# Nanobody variants against a peptidase M14 domain protein

The target, a peptidase M14 domain-containing protein from Verrucomicrobiota: MIQPSELAQQISHSAEVIGYSISELSGDATLPILALRKEANPSSASPFRLYLSAGIHGDEPAGPLALLQLLSDASLPSDIDIVICPLINPSGFIAKTRENNKGHDLNRDFRHPKNPETTAVQQFLSNQAPFDLSICLHEDWESHGFYLYSLAPDADQSVPRKILEAVSIVGPIDLSTEIDGSPAESGLIQRQVDQEIKEREDWPEAFYLYSKSPHAHFTTESPSSTPIEQRIKMQTVAVLQAIDLVRSKREQAPT

The starting nanobody: EVQLQASGGGFVQPGGSLRLSCAASGATSDNHVEGWFRQAPGKEREFVSAIVVLSRPLHYYADSVKGRFTISRDNSKNTVYLQMNSLRAEDTATYYCAWSRTDYDLDEYDYWGQGTQVTVSS

This is the structural model for those sequences.
């Protein structure tokens, strides 16, 4: 099992080679939490702004590894602004646990953060301009196929359905009509969360991101039962497809 | 149903080049996989190359052809190409193009074209 400091070193090296600036958000070098930033090249007055995160649950390694692969391959577009938090839960990653080393689910702690990890990440995010697209990379131990949560201000399902169609080339889609207690259709869980955001105290990262940037948000869920290399491929295809489709939709929007 | 038409085979001297084409027609999806396989007399069919047709394509190559062969696609013509450079006698085979919905098993494809013969000899 790769250690978080070794993974962080590999991520830092790959990111620096292609021009990212890097911040360590934690003070503990054995449990590093990195934030990566890259500005659009060529520069733009109003660039498309992307946020990617992974590893908020320590037993979901495909997300952090997919982000490393995207950086190593230089696959993300160079003409957009990009912010990445590739491993939010390093202690959980060591232990192969959903929770951090205090037994807390960090993906319930983004409204009023009480953990060092979520406090550091949210404080960092509060200083960033709103995102046009945010994607949180997750996995599901109980599913045998990929699925996608979509939070968007409109009800347009064409983008998330095309993301799932692309993923279906490289991995199985969860075709269940109910996934994780929610109605689902061909791997898509479309959510309207405005009321839930107001009422819940235990926010996932997605609620914070949507409240900050009420634009396109996806949470990807790769099936932990498939080989790790296939999970990484499903995640990278989903990320790249989401970027292309959301950018294209915004370019066609009325001015 | 997908129909595939391979072409571009022929005779060539060692060190020469050929470009194979595979035109696809019928009910193809926007995203899919197209591949090339080859079979020499007395041998089993072997994988050569594949392209995963996405907005950002993925490319696969057998070790025996890496650096010499390049797979590409013209989306407007719905045609996949295999550029074969630095050809060797052992590249002599019937080349088949194939189509699949997924890349799960690069040795297993849903639809196959008729072959085109490539012969490399002095």
């Amino acid at each position: 099992m790769i250690q978080p400091s070794e993974l962080a070193q590999q991520i830092s090296h790959s990111a620096e080679v292609i021009g990212y600036s890097i911040s360590e958000l934690s003070g503990d070098a054995t449990l590093p939490i990195l934030a990566l930033r890259k500005e659009a090249n060529p520069s733009s007055a109003s660039p498309f702004r992307l946020y990617l995160s992974a590893g908020i649950h320590g037993d979901e390694p495909a997300g952090p590894l997919a982000l490393l692969q995207l950086l190593s391959d230089a696959s993300l577009p160079s003409d957009i602004d990009i912010v990445i938090c590739p491993l939010i839960n390093p202690s959980g990653f060591i232990a192969k646990t959903r929770e951090n080393n205090k037994g807390h689910d960090l993906n319930r702690d983004f409204r009023h953060p009480k953990n060092p990890e979520t406090t550091a990440v949210q404080q960092f995010l509060s200083n960033q301009a709103p995102f046009d697209l945010s994607i949180c990379l997750h996995e599901d131990w109980e599913s045998h196929g990929f699925y996608l949560y979509s939070l968007a201000p409109d009800a347009d399902q064409s983008v998330p359905r095309k993301i799932l169609e692309a993923v279906s080339i490289v991995g199985p889609i969860d075709l269940s009509t109910e996934i994780d207690g929610s109605p689902a259709e061909s791997g898509l869980i479309q959510r309207q969360v405005d009321q839930e955001i107001k009422e819940r105290e235990d926010w996932p990262e997605a609620f914070y991101l949507y409240s900050k940037s009420p634009h396109a948000h996806f949470t990807t869920e790769s099936p932990s039962s498939t080989p790790i290399e296939q999970r990484i491929k499903m995640q990278t295809v989903a990320v790249l497809q989401a970027i292309d489709l959301v950018r294209s939709k915004r370019e066609q929007a009325p001015t | 149903e997908v129909q595939l038409q391979a072409s571009g085979g022929g005779f060539v001297q060692p060190g020469g080049s050929l470009r194979l084409s595979c035109a696809a027609s019928g009910a193809t999806s926007d995203n899919h996989v197209e591949g090339w396989f080859r079979q020499a007399p007395g041998k089993e069919r072997e994988f050569v190359s594949a392209i995963v047709v996405l907005s950002r394509p993925l490319h696969y190559y057998a070790d025996s052809v890496k650096g010499r062969f390049t797979i590409s696609r013209d989306n407007s013509k719905n045609t996949v190409y295999l550029q074969m450079n630095s050809l060797r006698a052992e590249d002599t085979a019937t080349y088949y193009c194939a189509w699949s919905r997924t890349d799960y098993d690069l040795d297993e494809y849903d639809y196959w074209g008729q072959g085109t013969q490539v012969t490399v000899s002095s």

The site is mostly helical, with a short loop at target G171 and P172. Hydrophobic target residues (A166, I169, V170, V237, L240, L245) lie among polar ones (K162, K233, Q241, D244, S248). The nanobody initially meets it through N31 in CDR1, L54, S55, R56 and L58 in CDR2, framework Y60, and D103 and Y104 in CDR3. Numbering is sequential along each chain, not by an antibody scheme.

All structures, and all gains or losses in binding, are computed rather than measured. Every replacement is made in the incumbent, the best nanobody so far.

## 1. H32D and R56I

Relative to the starting design, would H32D with R56I be expected to raise or lower binding?

Lower it greatly, most likely. No reliable pose emerges. In CDR1, H32 only grazes target I169, but in CDR2, R56 makes a salt bridge to target D244, hydrogen-bonds to the backbone of S75 and rests against L240. Isoleucine cannot supply those polar bonds, though the new charge at 32 may also matter.

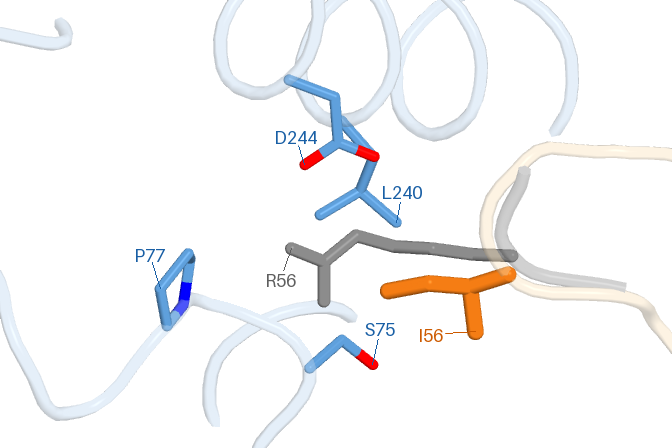
R56I overlaid on the starting pose near target S75, L240 and D244, with the old side chain gray, the new one orange and target residues blue. These views use one predicted model apiece and draw its polar contacts as dashes; the text counts only contacts that most of the models share.

## 2. R56F, L58I and D103F

How do R56F, L58I and D103F change predicted affinity?

They probably raise it, and the variant becomes the incumbent. F56 gives up arginine's contacts to lie against target D244, L245 and S248, with a backbone hydrogen bond to Q241. Position 58 moves from target K233 to the hydrophobic V237 and L240. F103 keeps the backbone hydrogen bond to target I169 and the packing on V170, and trades its salt bridge with K233 for packing and a backbone hydrogen bond there.

The nanobody's S55 and Y60 lose hydrogen bonds, while L54 shifts from target V237 to I169 and Q241. Burying more nonpolar surface plausibly outweighs the lost polar bonds, but no single replacement can take the credit.

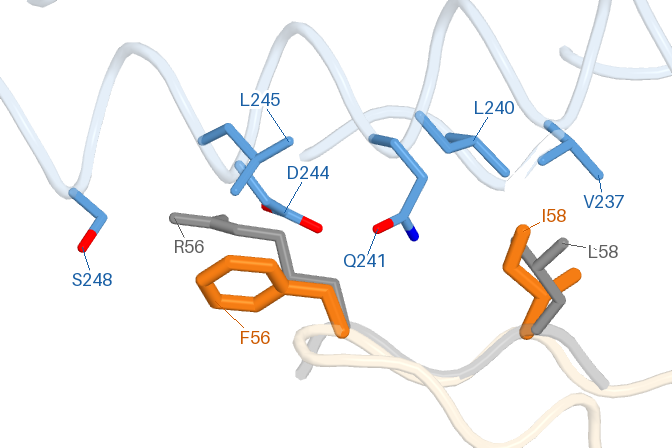
R56F and L58I near target V237, L240, Q241, D244 and L245, with the earlier binder overlaid on the variant's pose.

## 3. V33Y, F56H and I58D

Is the variant with V33Y, F56H and I58D predicted to bind worse than the incumbent?

Yes, far worse. The model cannot place it with confidence. Aspartate at 58 would set a charge against target V237 and L240, and histidine makes the ring at 56 smaller and more polar. Tyrosine adds bulk at CDR1 position 33, where valine just brushes target I169. Any of these could contribute.

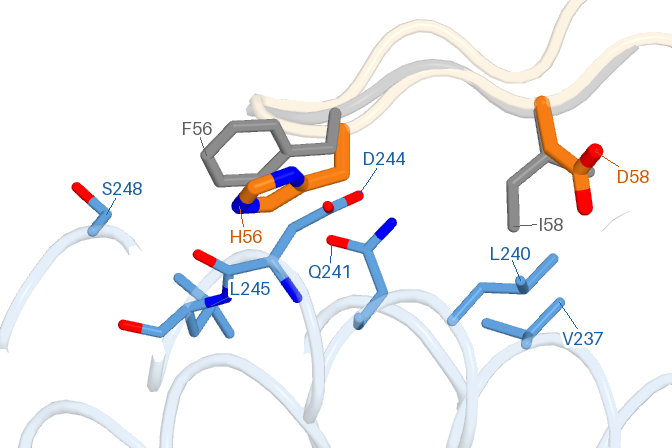
F56H and I58D overlaid on the incumbent's pose near target V237, L240, D244 and L245.

## 4. H32V, R101K and F103W

Is the variant with H32V, R101K and F103W expected to keep, gain or lose binding?

It is likely to lose a great deal. Its pose is unresolved. H32 and the CDR3 residue R101 have only marginal contact with target I169, whereas F103 sits against V170 and K233. Tryptophan may be too large there, or the other replacements may disturb the loops.

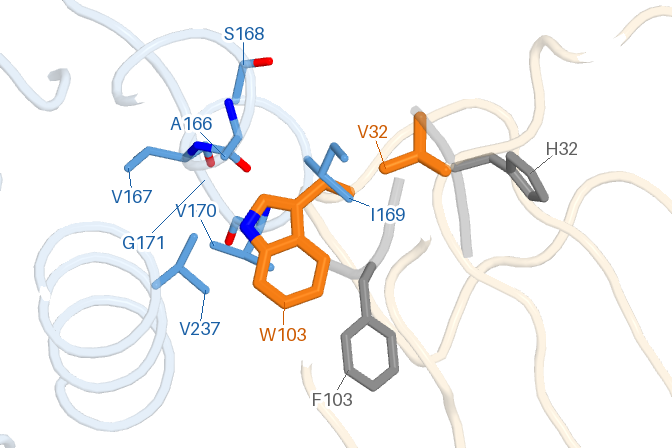
F103W and H32V overlaid on the incumbent's pose near target A166, I169, V170 and V237.

## 5. V33L and R101I

Does predicted binding get worse or better with V33L and R101I?

Much worse, most likely. L33 loses valine's faint contact with target I169, while I101 skims it as arginine does. Elsewhere, the nanobody's N31 and Y104 stop packing on I169, and F103 loses its backbone hydrogen bond to target K233. This suggests that one or both replaced residues help position their neighbours.

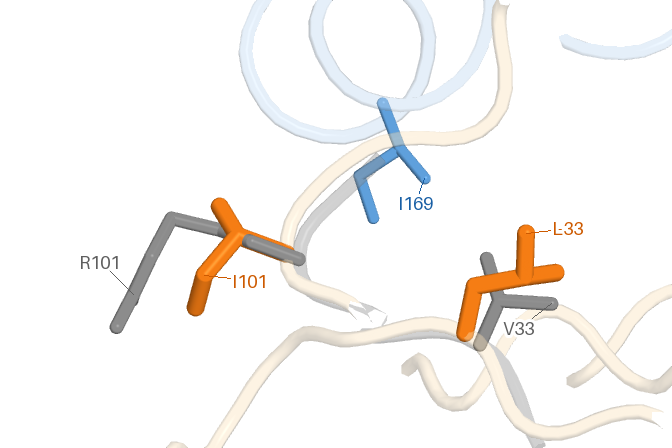
R101I and V33L beside target I169.

## 6. V33F and F103S

Which tag fits the prediction for V33F with F103S: better, worse or tie?

Worse, by a wide margin. No dependable pose is found. Serine cannot cover target V170 and K233 as F103 does, and phenylalanine at the peripheral position 33 may crowd the nanobody's own loops.

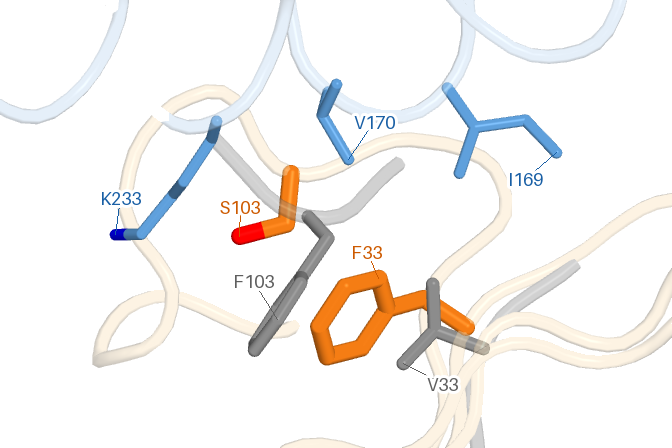
F103S and V33F near target I169, V170 and K233.

## 7. V33I, L54F and F56R

Would V33I, L54F and F56R be expected to raise or lower binding relative to the incumbent?

Lower it sharply, most likely. The variant has no convincing placement. L54 fits against target A166, I169 and Q241, where a rigid ring may lack room, and isoleucine enlarges position 33. Arginine at 56 removes the aromatic packing, but it is compatible with a pose in the starting design, so it may not be the whole explanation.

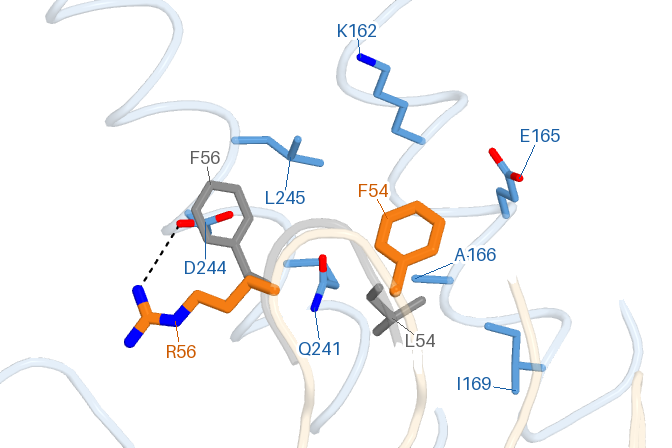
L54F and F56R near target A166, I169, Q241, D244 and L245.

## 8. L106E and Y109F

What do L106E and Y109F do to predicted affinity?

They probably raise it, and both are carried forward. Neither CDR3 position touches the target consistently, before or after. The only gain is packing between the nanobody's Y104 and target P172. An effect on loop shape is possible, but the contacts do not explain the result.

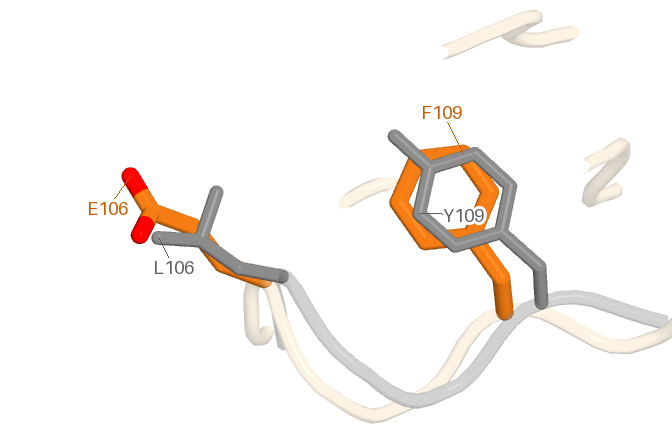
L106E and Y109F, with no target residue close enough to draw.

## 9. H32D, V52Q and Y104R

Is the variant with H32D, V52Q and Y104R a worse binder in the model?

Yes, much worse. Its position on the target is uncertain. Y104 spans target I169 through P172 and hydrogen-bonds to the backbones of S168 and G171, while V52 in CDR2 leans on I169. Arginine and glutamine probably suit this largely nonpolar patch poorly. H32D also appears in variant 1, so it is another suspect.

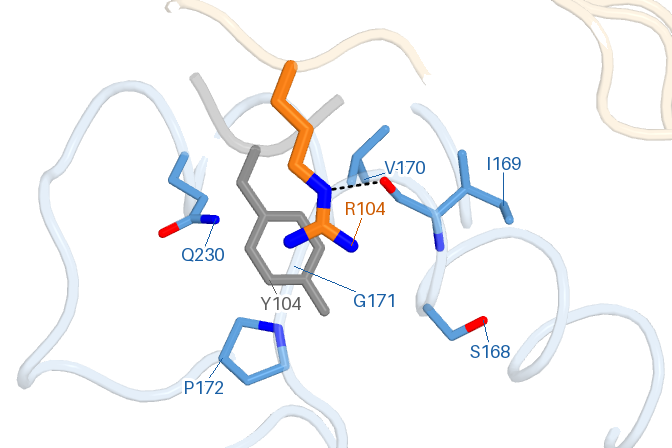
Y104R near target S168, I169, V170, G171 and P172.

## 10. V52L and S55I

Should the variant with V52L and S55I be expected to keep, gain or lose binding?

It is likely to gain, and it takes over as the incumbent. S55 has no lasting contact, whereas I55 packs against target K162, presumably along the lysine's hydrocarbon stem. L52 exchanges valine's packing on target I169 for light touches on I169, V170 and V237, and the nanobody's Y104 stops packing on P172. The new contact at 55 is a plausible cause, though it is not tested alone.

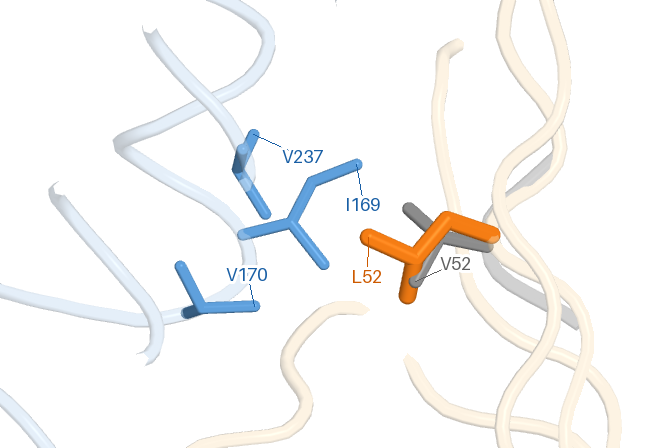
V52L near target I169, V170 and V237.

## 11. F103H and Y104T

With F103H and Y104T, is binding predicted to get worse or better?

Worse, most likely. H103 keeps the backbone bond to target I169 and both packs and hydrogen-bonds with K233, but no longer covers V170. T104 only brushes the I169 to G171 stretch that tyrosine lies against. The nanobody's N31 loses its packing, while L52 and T102 gain some, apparently too little to make up for the smaller side chains.

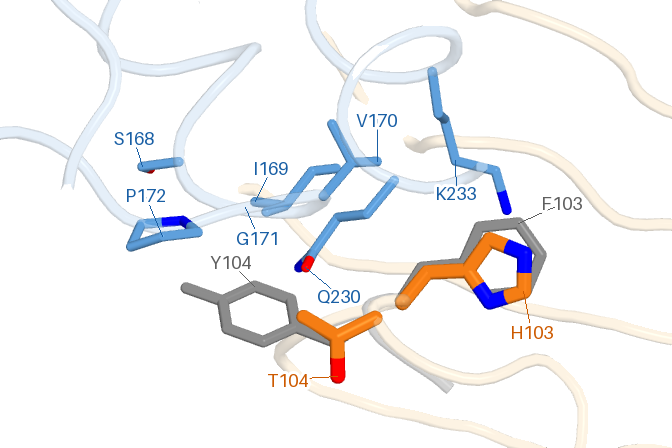
Y104T and F103H near target I169, V170, G171 and K233.

## 12. L52G and Y104D

Is L52G with Y104D best tagged as a predicted better, worse or tie?

Worse, and greatly so. No trustworthy pose results. Glycine removes the side chain that lightly meets target I169, V170 and V237, and aspartate puts a charge where tyrosine covers I169 to G171. Both plausibly strip nonpolar cover from the same patch.

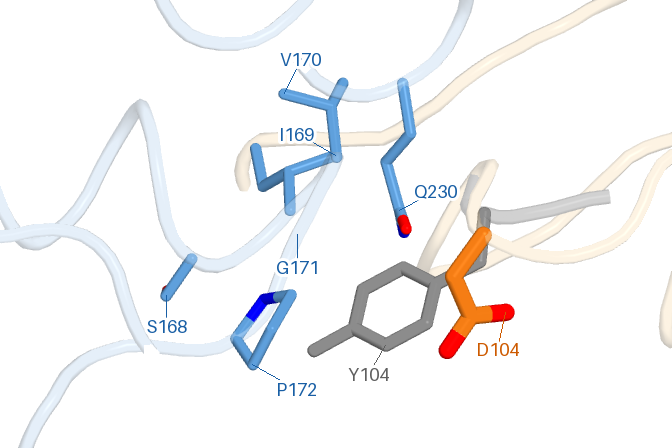
Y104D near target I169, V170, G171 and P172.

## 13. F56L and I58L

Compared with the incumbent, would F56L with I58L be expected to raise or lower binding?

Lower it substantially, most likely. L56 keeps the backbone bond to target Q241 and the packing on D244 and L245, but misses S248. L58 still meets target V237 and L240, yet both it and L54 lose their packing on Q241. These are modest changes for so large a drop, hinting that shape matters here as well as hydrophobicity.

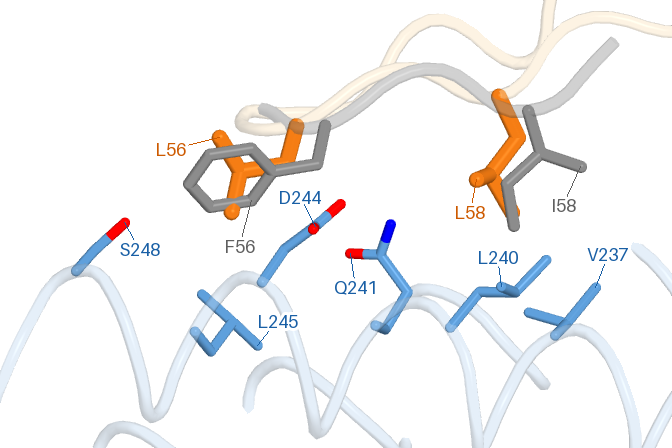
F56L and I58L near target V237, L240, Q241, L245 and S248.

## 14. F56Y and F103G

How is affinity predicted to change with F56Y and F103G?

It probably falls. Y56 keeps most of phenylalanine's contacts and hydrogen-bonds to target S248 instead of packing on it. G103 retains only the backbone bond to target I169. The nanobody's N31 and Y104 lose packing on I169, which T102 picks up, while Y104 and D105 gain contacts with target K233, the latter a salt bridge. Losing the ring at 103 is the likelier cause, by inference. Since a pose survives even glycine there, V33F may contribute to the larger drop in variant 6.

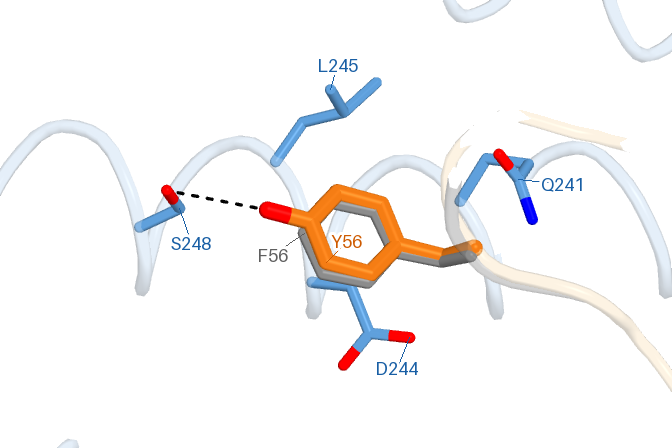
F56Y near target Q241, D244, L245 and S248.

## 15. N31G and F56W

Does the model make the variant with N31G and F56W a worse binder than the incumbent?

Yes, far worse. G31 hardly reaches target I169, against which asparagine packs. W56 holds target Q241, D244 and L245 but loses S248, while the nanobody's L54 and I55 lose their packing on Q241 and K162 respectively. The larger ring may displace CDR2, though glycine could also loosen CDR1.

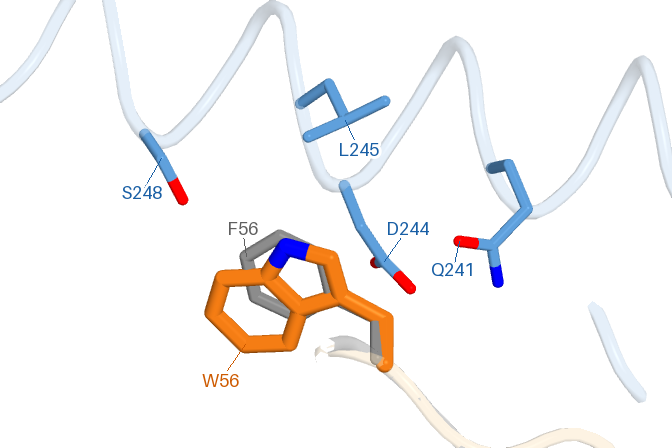
F56W near target Q241, D244, L245 and S248.

## 16. T102V, F103L and Y104V

Is binding expected to be kept, gained or lost with T102V, F103L and Y104V?

Some is likely to be lost. V102 packs on target I169, which threonine only grazes. L103 preserves most of phenylalanine's contacts, apart from the backbone hydrogen bond to target K233. V104 makes no stable contact, so losing tyrosine's cover of target I169 to G171 seems the likeliest explanation.

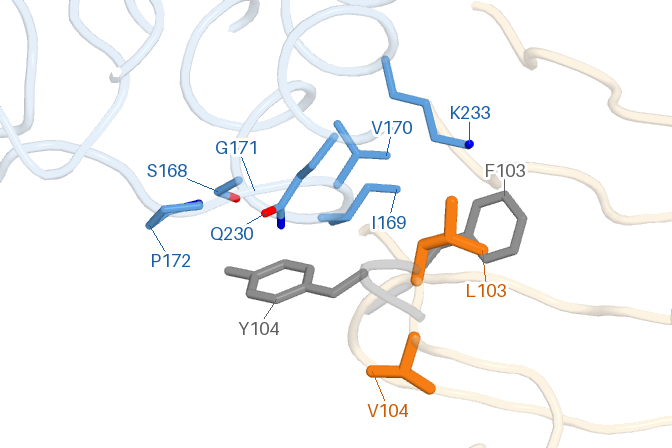
F103L and Y104V near target I169, V170, G171 and K233.

## 17. H32W and T102Y

Do H32W and T102Y make predicted binding worse or better?

Far worse, most likely. The model settles on no clear pose. H32 and T102 both lie at the fringe of target I169, with T102 also near S168. Large rings may not fit there, but bulk cannot explain every result at 32, since variants with the smaller aspartate or valine also lose their pose.

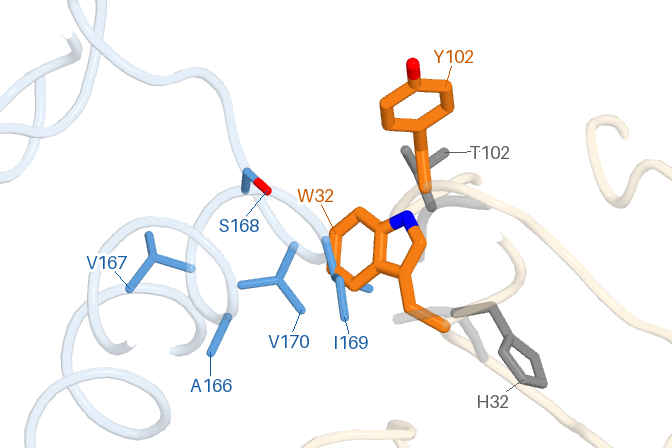
H32W and T102Y overlaid on the incumbent's pose near target A166, S168, I169 and V170.

## The best design and what the target favors

The best design is variant 10, which carries V52L, S55I, R56F, L58I, D103F, L106E and Y109F. It is predicted to bind far better than the start, with a confidently modelled interface.

Its sequence: EVQLQASGGGFVQPGGSLRLSCAASGATSDNHVEGWFRQAPGKEREFVSAILVLIFPIHYYADSVKGRFTISRDNSKNTVYLQMNSLRAEDTATYYCAWSRTFYDEDEFDYWGQGTQVTVSS

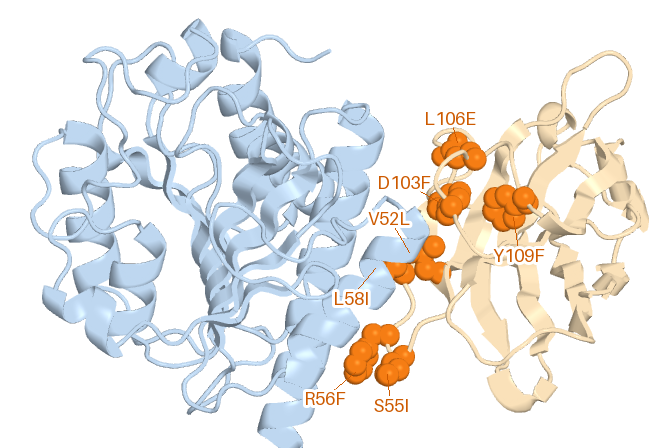
The final complex, with the target pale blue, the binder pale orange and side chains that differ from the start as orange spheres.

The predictions favor closely fitted hydrophobic side chains in CDR2: L54 on target A166, I169 and Q241, I55 on K162, F56 on D244, L245 and S248, and I58 on V237, L240 and Q241. In CDR3 they favor aromatic rings, with F103 on target V170 and K233, its backbone bonded to I169, and Y104 across I169 to G171. N31 adds packing on target I169, while framework Y60 rests on target K233 and framework K66 forms a salt bridge with target D73.

Because replacements come in groups, preferences at single positions remain inferences. The predictions argue against charged or small side chains at the nanobody's 58, 103 and 104, and against replacing F56, even with another ring. They also favor leaving H32, V33 and R101 alone: these residues scarcely touch the target, yet every variant that alters one is predicted to bind far worse.